# Mutational analysis of a nanobody designed against a copper chaperone

The target was a copper chaperone from *Paenibacillus*.

Target sequence: MNDIKVSVGNLCACKEAAIRNAFAGRGALAAINVQEGMIYISYDSRLIYFVEMLEMIEEQGCSVKKLIK

Starting nanobody, numbered sequentially along the chain: QVQLVESGGGLVQAGGSLTLSCVASGRTEDILLVGWFRQAPGKEREFVAAIIIIDGGTNYADSVKGRFTISRDDAKNTVYLQMNSLKPEETAVYYCAAYVPNDSDNSPSSKWYWGQGTQVTVSS

Backbone model:
């Protein structure tokens, strides 16, 4: 299992469940901190790639600001 | 406002090696991630490898793990793809792409910039 931190904009509590469920559908655990604007992702690199993580976050109406491995 | 130019493609025998380069220009300091993708005739474009610019974290498609290596040279604004033990089925046009955040608002669409691609042909 690997970890990545994503700094995001336009994150709100209203989006937490959708984001968590999207990552769970790819076998990943997303811990969301709305106050920080951060999503902490534990993932298996065989099940999801960085590019797909970006797409999933943007599909929920968030903007990606930084990626930190 | 990022331009990408791929180079290093060509014809190589199966089992051979090739190094692709992706030179970035323009507002390169805004790039978060560079990825390599490939598209074979009649197939959809597929992910190959990616590197996170700030810390060098990498991610590979299962089909290339252990054979391909993505790396970067910040002084040259260049990302490389070292391809070893090439197989005929890896014949494709290889593209580099850069992911740049939307810095003007909270829009969900950040911008991907694509190179024009470089042909790799692996003969048996």
């Amino acid at each position: 299992m690997n970890d990545i931190k994503v700094s995001v904009g336009n994150l709100c509590a209203c989006k937490e469940a959708a984001i968590r469920n999207a990552f769970a559908g790819r076998g990943a655990l997303a811990a969301i901190n709305v106050q920080e604007g951060m999503i902490y992702i534990s993932y298996d690199s065989r099940l999801i790639y960085f590019v797909e993580m970006l797409e999933m976050i943007e599909e929920q109406g968030c903007s990606v600001k930084k990626l930190i491995k | 406002q990022v331009q990408l130019v791929e180079s290093g493609g060509g014809l190589v025998q199966a089992g051979g090696s090739l190094t692709l380069s992706c030179v970035a220009s323009g507002r390169t300091e805004d790039i978060l991630l560079v990825g390599w993708f490939r598209q074979a005739p009649g197939k959809e474009r597929e992910f190959v490898a990616a590197i996170i610019i700030i810390d060098g974290g990498t991610n590979y498609a299962d089909s290339v793990k252990g054979r391909f290596t993505i790396s970067r040279d910040d002084a040259k604004n260049t990302v490389y793809l070292q391809m070893n033990s090439l197989k005929p089925e890896e014949t494709a046009v290889y593209y580099c792409a850069a992911y740049v955040p939307n810095d003007s608002d909270n829009s969900p669409s950040s911008k991907w910039y694509w190179g024009q691609g470089t042909q790799v042909t692996v003969s048996s």

All binding outcomes were predicted from computed target–binder structures, and none was measured.

## 1. Position 108

The first mutation, P to R at position 108 in the binder's CDR3, left the predicted likelihood of binding about the same. Neither proline nor arginine made a lasting contact with the target, so the added charge apparently had no partner. The starting design remained the parent.

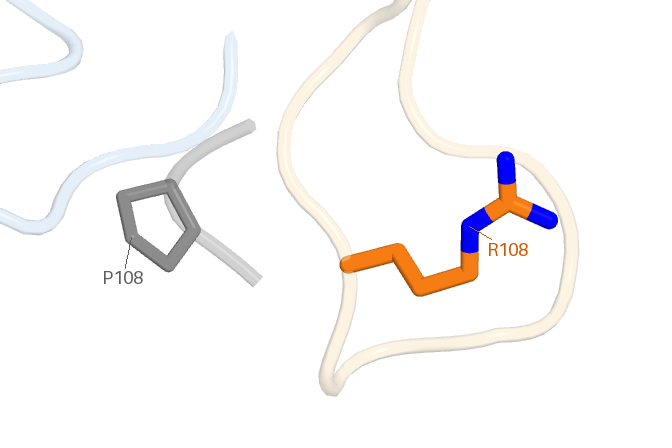
P to R at position 108, with the old binder overlaid on the new pose, the old side chain gray and the new one orange; target residues, blue in the close-ups, are too distant to appear here. In every panel, a dashed line is a polar contact in that particular model; the text follows the consensus of the predictions, so the two can differ.

## 2. Position 33

With L to V at position 33 in CDR1, the mutant was far less likely to bind, by the model. Leucine had rested against target F50 and L67, whereas the mutant could not be placed reliably. Valine is also hydrophobic, but it is shorter and branches nearer the backbone, and it may have failed to reach this surface. The parent was kept.

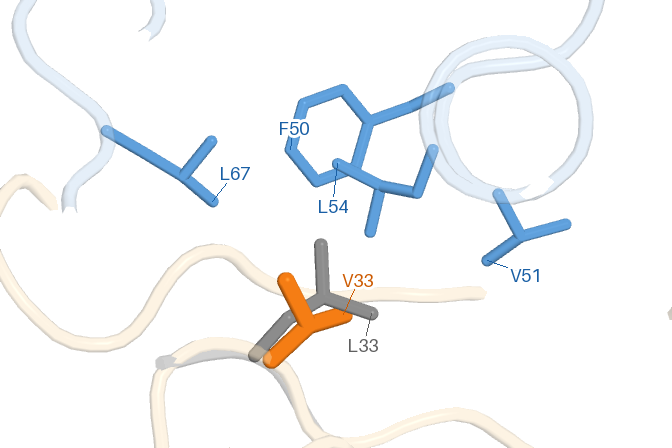
L to V at position 33, with target F50, V51, L54 and L67.

## 3. Positions 33, 52, 109 and 110

This mutant combined L to W at position 33, I to V at position 52, S to I at position 109 and S to D at position 110. The model judged it much less likely to bind, and it was dropped.

In the parent, L33 and I52 both covered target F50 and L67. Binder S109 grazed target E58, to which binder S110 was hydrogen-bonded. The mutant had no well-defined binding mode. Reshaping the hydrophobic pair or setting an aspartate beside a glutamate could each have hurt, but their effects could not be separated.

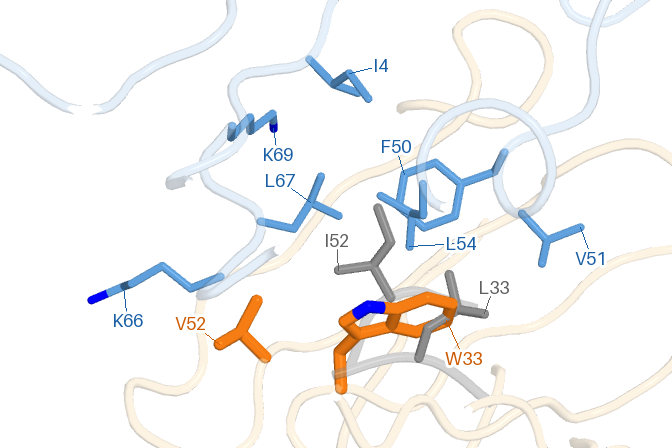
L to W at position 33 and I to V at position 52, with target residues including F50, V51, L54 and L67.

## 4. Position 32

Mutating L to Y at position 32 in CDR1 made binding far less likely in the model, so the parent stood. Leucine had lain against target K65 and K66, whose side chains offer long nonpolar stems. No dependable complex emerged with tyrosine, perhaps because its larger, rigid ring fitted poorly there.

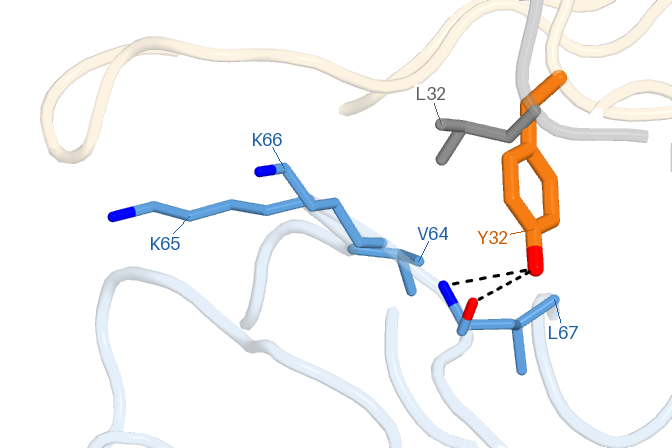
L to Y at position 32, beside target V64, K65, K66 and L67.

## 5. Positions 50, 57, 58 and 101

The binder received A to Y at position 50, G to L at position 57, T to S at position 58 and P to T at position 101. Its predicted likelihood of binding fell sharply, and none of the mutations was retained.

The original CDR2 residues had only brushed target F50, with binder G57 also near target K69, while P101 in CDR3 skimmed target V64 and K65. The mutant's placement was uncertain. Tyrosine and leucine may have crowded target F50, although neither was tested alone.

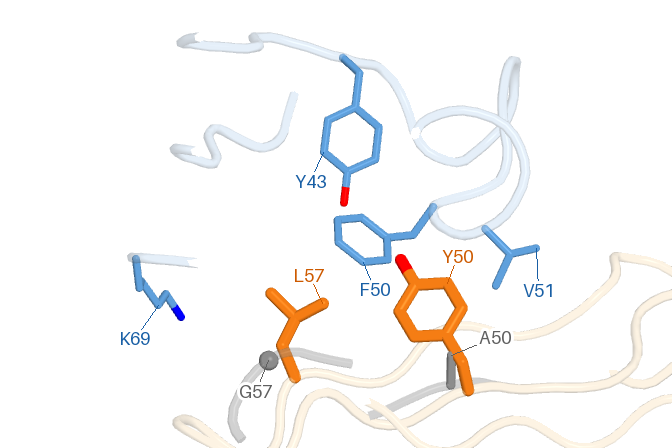
A to Y at position 50 and G to L at position 57, with target Y43, F50, V51 and K69.

## 6. Position 111

The mutation K to Q at position 111 in CDR3 made the design more likely to bind, by the model, and this mutant became the parent. Neither side chain contacted the target consistently, but binder D105 gained a salt bridge with target K65. The benefit was probably indirect: removing a positive charge may have freed D105 or shifted the loop.

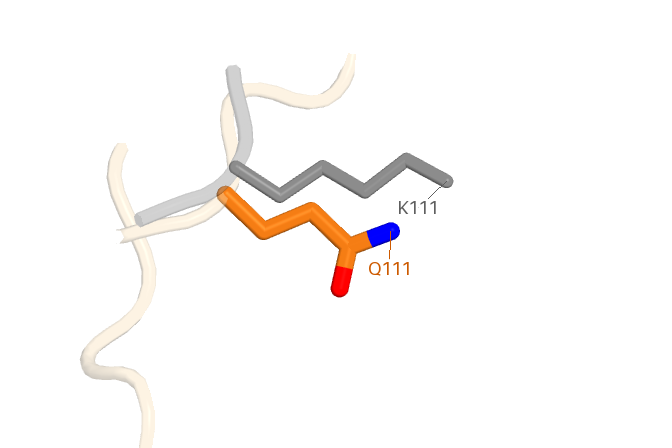
K to Q at position 111, with no target residue near enough to be drawn.

## 7. Position 101

After P to A at position 101, the model rated binding about as likely as before. Proline had pressed against target K65 in the parent, whereas alanine only grazed target V64 and K65. Binder N102 gained a contact with target S63 and a backbone-to-backbone hydrogen bond with target V64. Meanwhile, binder L32 traded target K65 for L67, and binder D55 lost its hydrogen bond to the backbone of target K69. Gains and losses seemed to cancel, and the parent was unchanged.

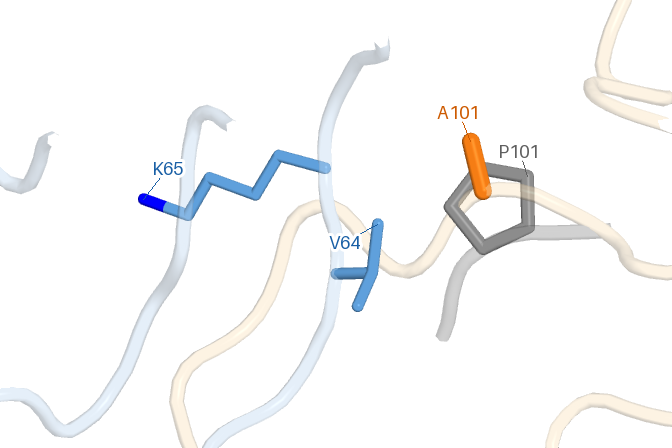
P to A at position 101, beside target V64 and K65.

## 8. Position 102

The model found N to S at position 102 less likely to bind, and the mutation was set aside. Asparagine had made glancing contact with target S63 and V64, and serine kept only that with S63. Its shorter reach may have mattered, but such faint contacts did not clearly explain the decline.

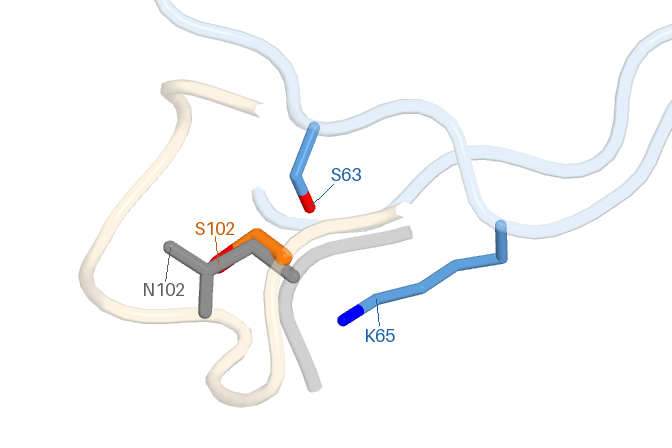
N to S at position 102, with target S63 and K65.

## 9. Position 99

Binding became much less likely, by the model, with Y to Q at position 99 in CDR3. Tyrosine had nestled against target L54, E58 and V64 and was hydrogen-bonded to E58, whereas the mutant found no settled orientation. Glutamine can form hydrogen bonds but lacks the ring's breadth and reach, which this site probably needed. The parent kept Y99.

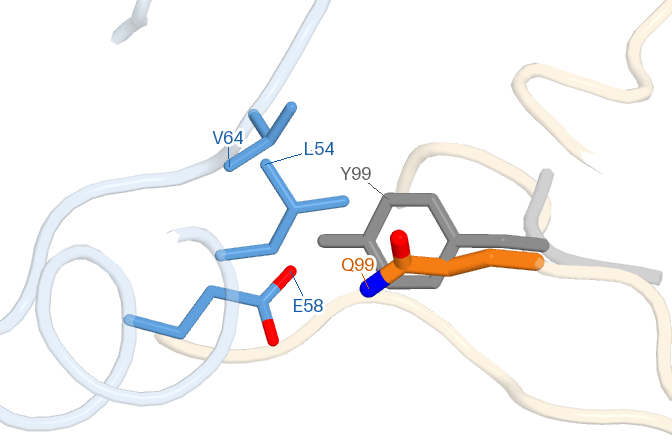
Y to Q at position 99, with target L54, E58 and V64.

## 10. Position 104

The mutation S to N at position 104 made little difference to the modeled likelihood of binding and was not adopted. Serine's marginal contact with target S63 disappeared, while binder L32 gained one with target V64. The side chain at position 104 appeared to contribute little.

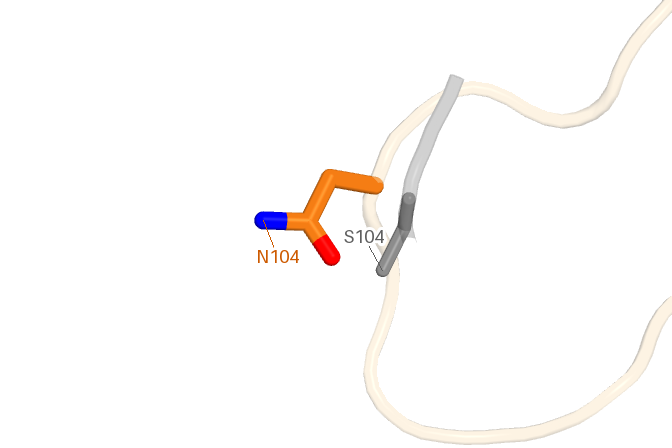
S to N at position 104, with no target residue within drawing distance.

## 11. Positions 57, 101, 102 and 106

This mutant carried G to A at position 57, P to A at position 101, N to S at position 102 and N to Y at position 106. It was more likely to bind, according to the model, and replaced the parent.

Binder A57 sat against target F50, which glycine had only brushed, and binder Y106 reached target N10, where asparagine had lacked a stable partner. Binder S102 formed a backbone-to-backbone hydrogen bond with target V64, while A101 lay more loosely against target K65 than proline had. Elsewhere, binder L32 exchanged target K65 for L67, binder L33 lost target L67, and binder D55 lost its hydrogen bond to the backbone of target K69.

Alone, A101 had been neutral and S102 unfavorable. The bond to target V64 had also appeared with A101 alone, suggesting that it arose from removing proline. The overall gain could not be assigned to any one mutation.

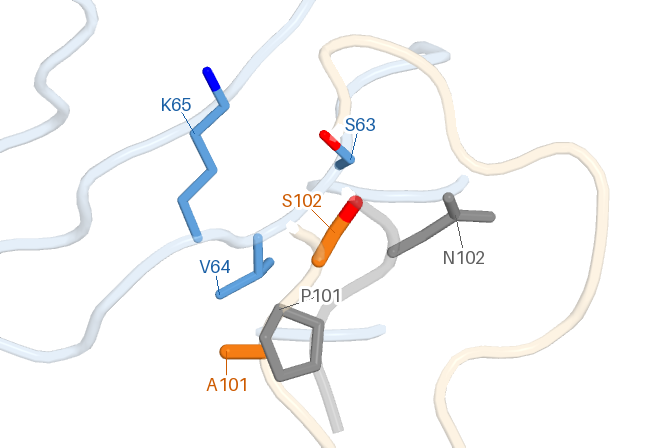
N to S at position 102 and P to A at position 101, with target S63, V64 and K65.

## 12. Position 107

With S to A at position 107, predicted binding was about as likely as for the parent, which was retained. Both residues lay against target S63, suggesting that the serine hydroxyl was dispensable.

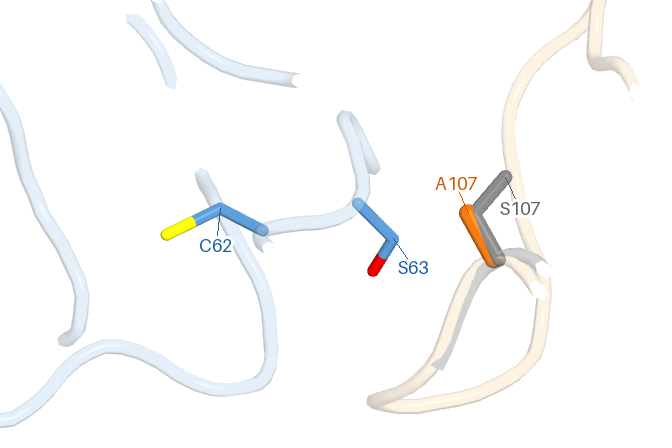
S to A at position 107, beside target C62 and S63.

## 13. Position 104

The model rated S to L at position 104 roughly level with the parent in likelihood of binding, and serine stayed. Both residues were hydrogen-bonded to target S63 through their own backbone. Together with the neutral result for asparagine, this suggested that side-chain identity mattered little here.

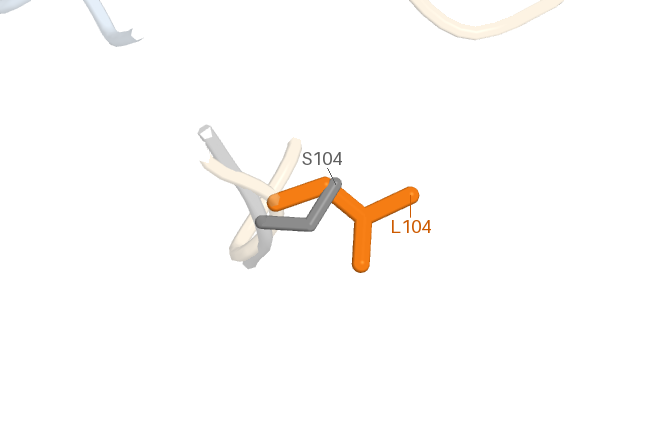
S to L at position 104, with no target residue close enough to be shown.

## 14. Position 32

The mutant with L to F at position 32 was far less likely to bind, by the model, and was rejected. Phenylalanine kept leucine's contacts with target K66 and L67 and added target L54 and V64, so the contacts alone did not explain the result. As with tyrosine, an aromatic ring may have been too bulky to fit without strain.

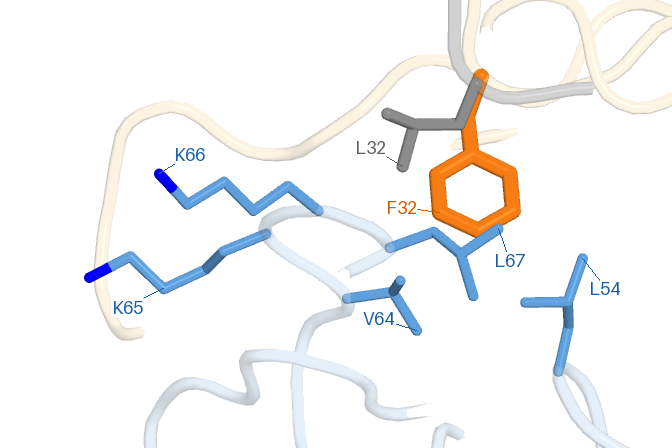
L to F at position 32, with target L54, V64, K65, K66 and L67.

## 15. Positions 32, 55, 59 and 102

Here L to W at position 32 was joined by D to Y at position 55, N to F at position 59 and S to T at position 102. The modeled chance of binding dropped steeply, leaving the parent in place.

In the parent, L32 met target K66 and L67, D55 met target K69, and S102 paired with the backbone of target V64. Binder N59 lay against target Y49 and F50 and was hydrogen-bonded to the latter's backbone. The mutant gave no trustworthy arrangement. Another ring at position 32 was a plausible cause, as was phenylalanine's inability to replace the N59 hydrogen bond, but neither was isolated.

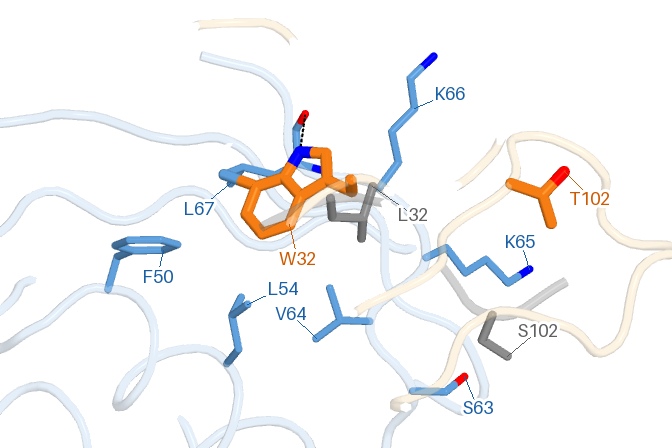
L to W at position 32 and S to T at position 102, with target F50, L54 and S63 through L67.

## 16. Position 52

The mutation I to L at position 52 in CDR2 raised the predicted likelihood of binding, and the mutant became the parent. Isoleucine had contacted target F50 and L67, whereas leucine kept only F50. However, binder L33 gained a contact with target V51, binder D55 formed a salt bridge with target K69, and binder Q111 settled against target V64. Moving the side-chain branch without changing its size may have let the wider interface seat better.

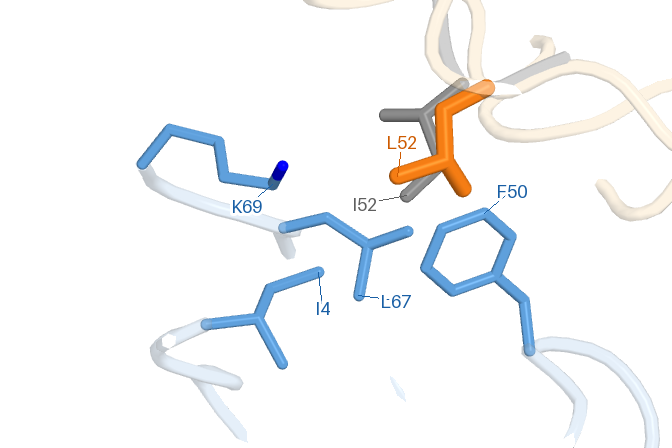
I to L at position 52, with target I4, F50, L67 and K69.

## 17. Position 59

By the model, N to R at position 59 left the design much less likely to bind, and it was discarded. Asparagine had fitted against target Y49 and F50 while hydrogen-bonding to the F50 backbone. With arginine the complex was poorly defined, possibly because a long, charged side chain could not reproduce that close polar fit.

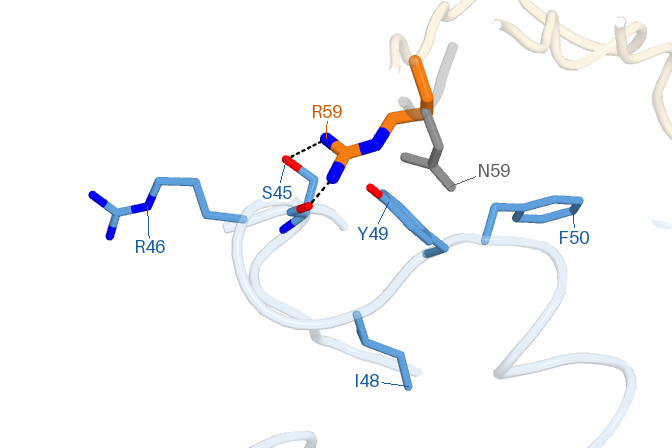
N to R at position 59, with target S45, R46, I48, Y49 and F50.

## 18. Positions 57, 102, 104 and 112

This mutant combined A to I at position 57, S to L at position 102, S to Q at position 104 and W to Q at position 112. It was predicted to be far less likely to bind and was not carried forward.

Binder I57 kept target F50 and added target N2, but binder positions 102 and 104 lost their backbone hydrogen bonds to target V64 and S63. Binder Q112 lacked tryptophan's contact with target V51, which binder F47 also lost. The salt bridge from binder D55 to target K69 and the hydrogen bond from binder Y99 to target E58 disappeared.

In exchange, binder L33 met target L54, binder Y99 met target V51, and binder N59 gained a hydrogen bond to the backbone of target S45. The binder seemed to have shifted as a whole, though no single mutation could be blamed.

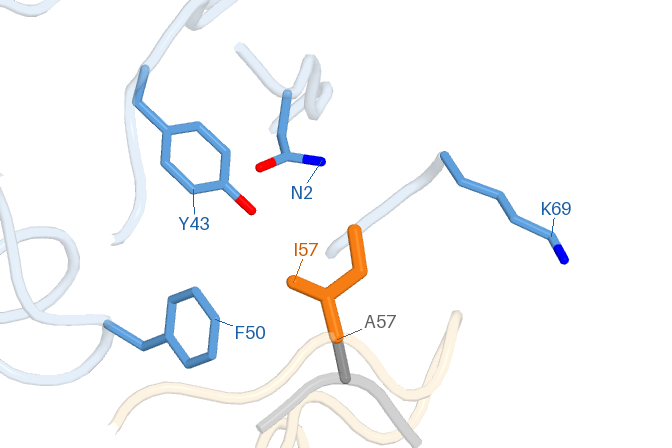
A to I at position 57, with target N2, Y43, F50 and K69.

## The resulting design and the target's preferences

Mutant 16 was the best design overall and was far more likely to bind than the starting nanobody, by the model. It carried I to L at position 52, G to A at position 57, P to A at position 101, N to S at position 102, N to Y at position 106 and K to Q at position 111.

Final sequence: QVQLVESGGGLVQAGGSLTLSCVASGRTEDILLVGWFRQAPGKEREFVAAILIIDGATNYADSVKGRFTISRDDAKNTVYLQMNSLKPEETAVYYCAAYVASDSDYSPSSQWYWGQGTQVTVSS

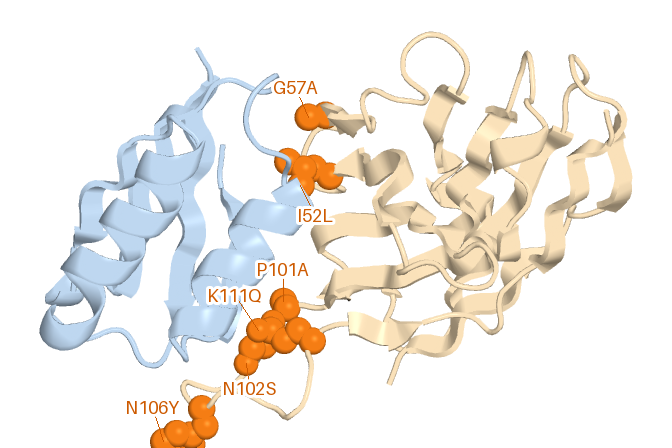
The final complex, with the target pale blue, the binder pale orange and side chains that differ from the start shown as orange spheres.

The final interface was confidently predicted. Around target Y49, F50 and V51, the predictions favored a hydrophobic cover, supplied by binder L33, F37, F47, L52, A57 and W112. Shape mattered, since leucine was preferred to valine at position 33 and to isoleucine at position 52. Binder L32 and I54 extended this cover to target L67 and I68. The model also favored side chains that combined close packing with a hydrogen bond: the compact amide of binder N59 at the backbone of target F50, and the ring and hydroxyl of binder Y99 at target L54, E58 and V64.

Along target S63 and V64, the favored design formed hydrogen bonds through Q111 and the backbone of positions 102 and 104. Binder D105 paired with the backbone of target N10, and the acidic side chains of binder D55 and D105 met target K69 and K65, respectively. These salt bridges arose after mutations elsewhere, and neither was tested alone.

Binder positions 104, 107 and 108 tolerated the single mutations tried, as did position 101. The predictions argued against aromatic residues at binder position 32, valine at 33, arginine at 59 and glutamine at 99, and against assuming that a larger side chain with added contacts makes binding more likely.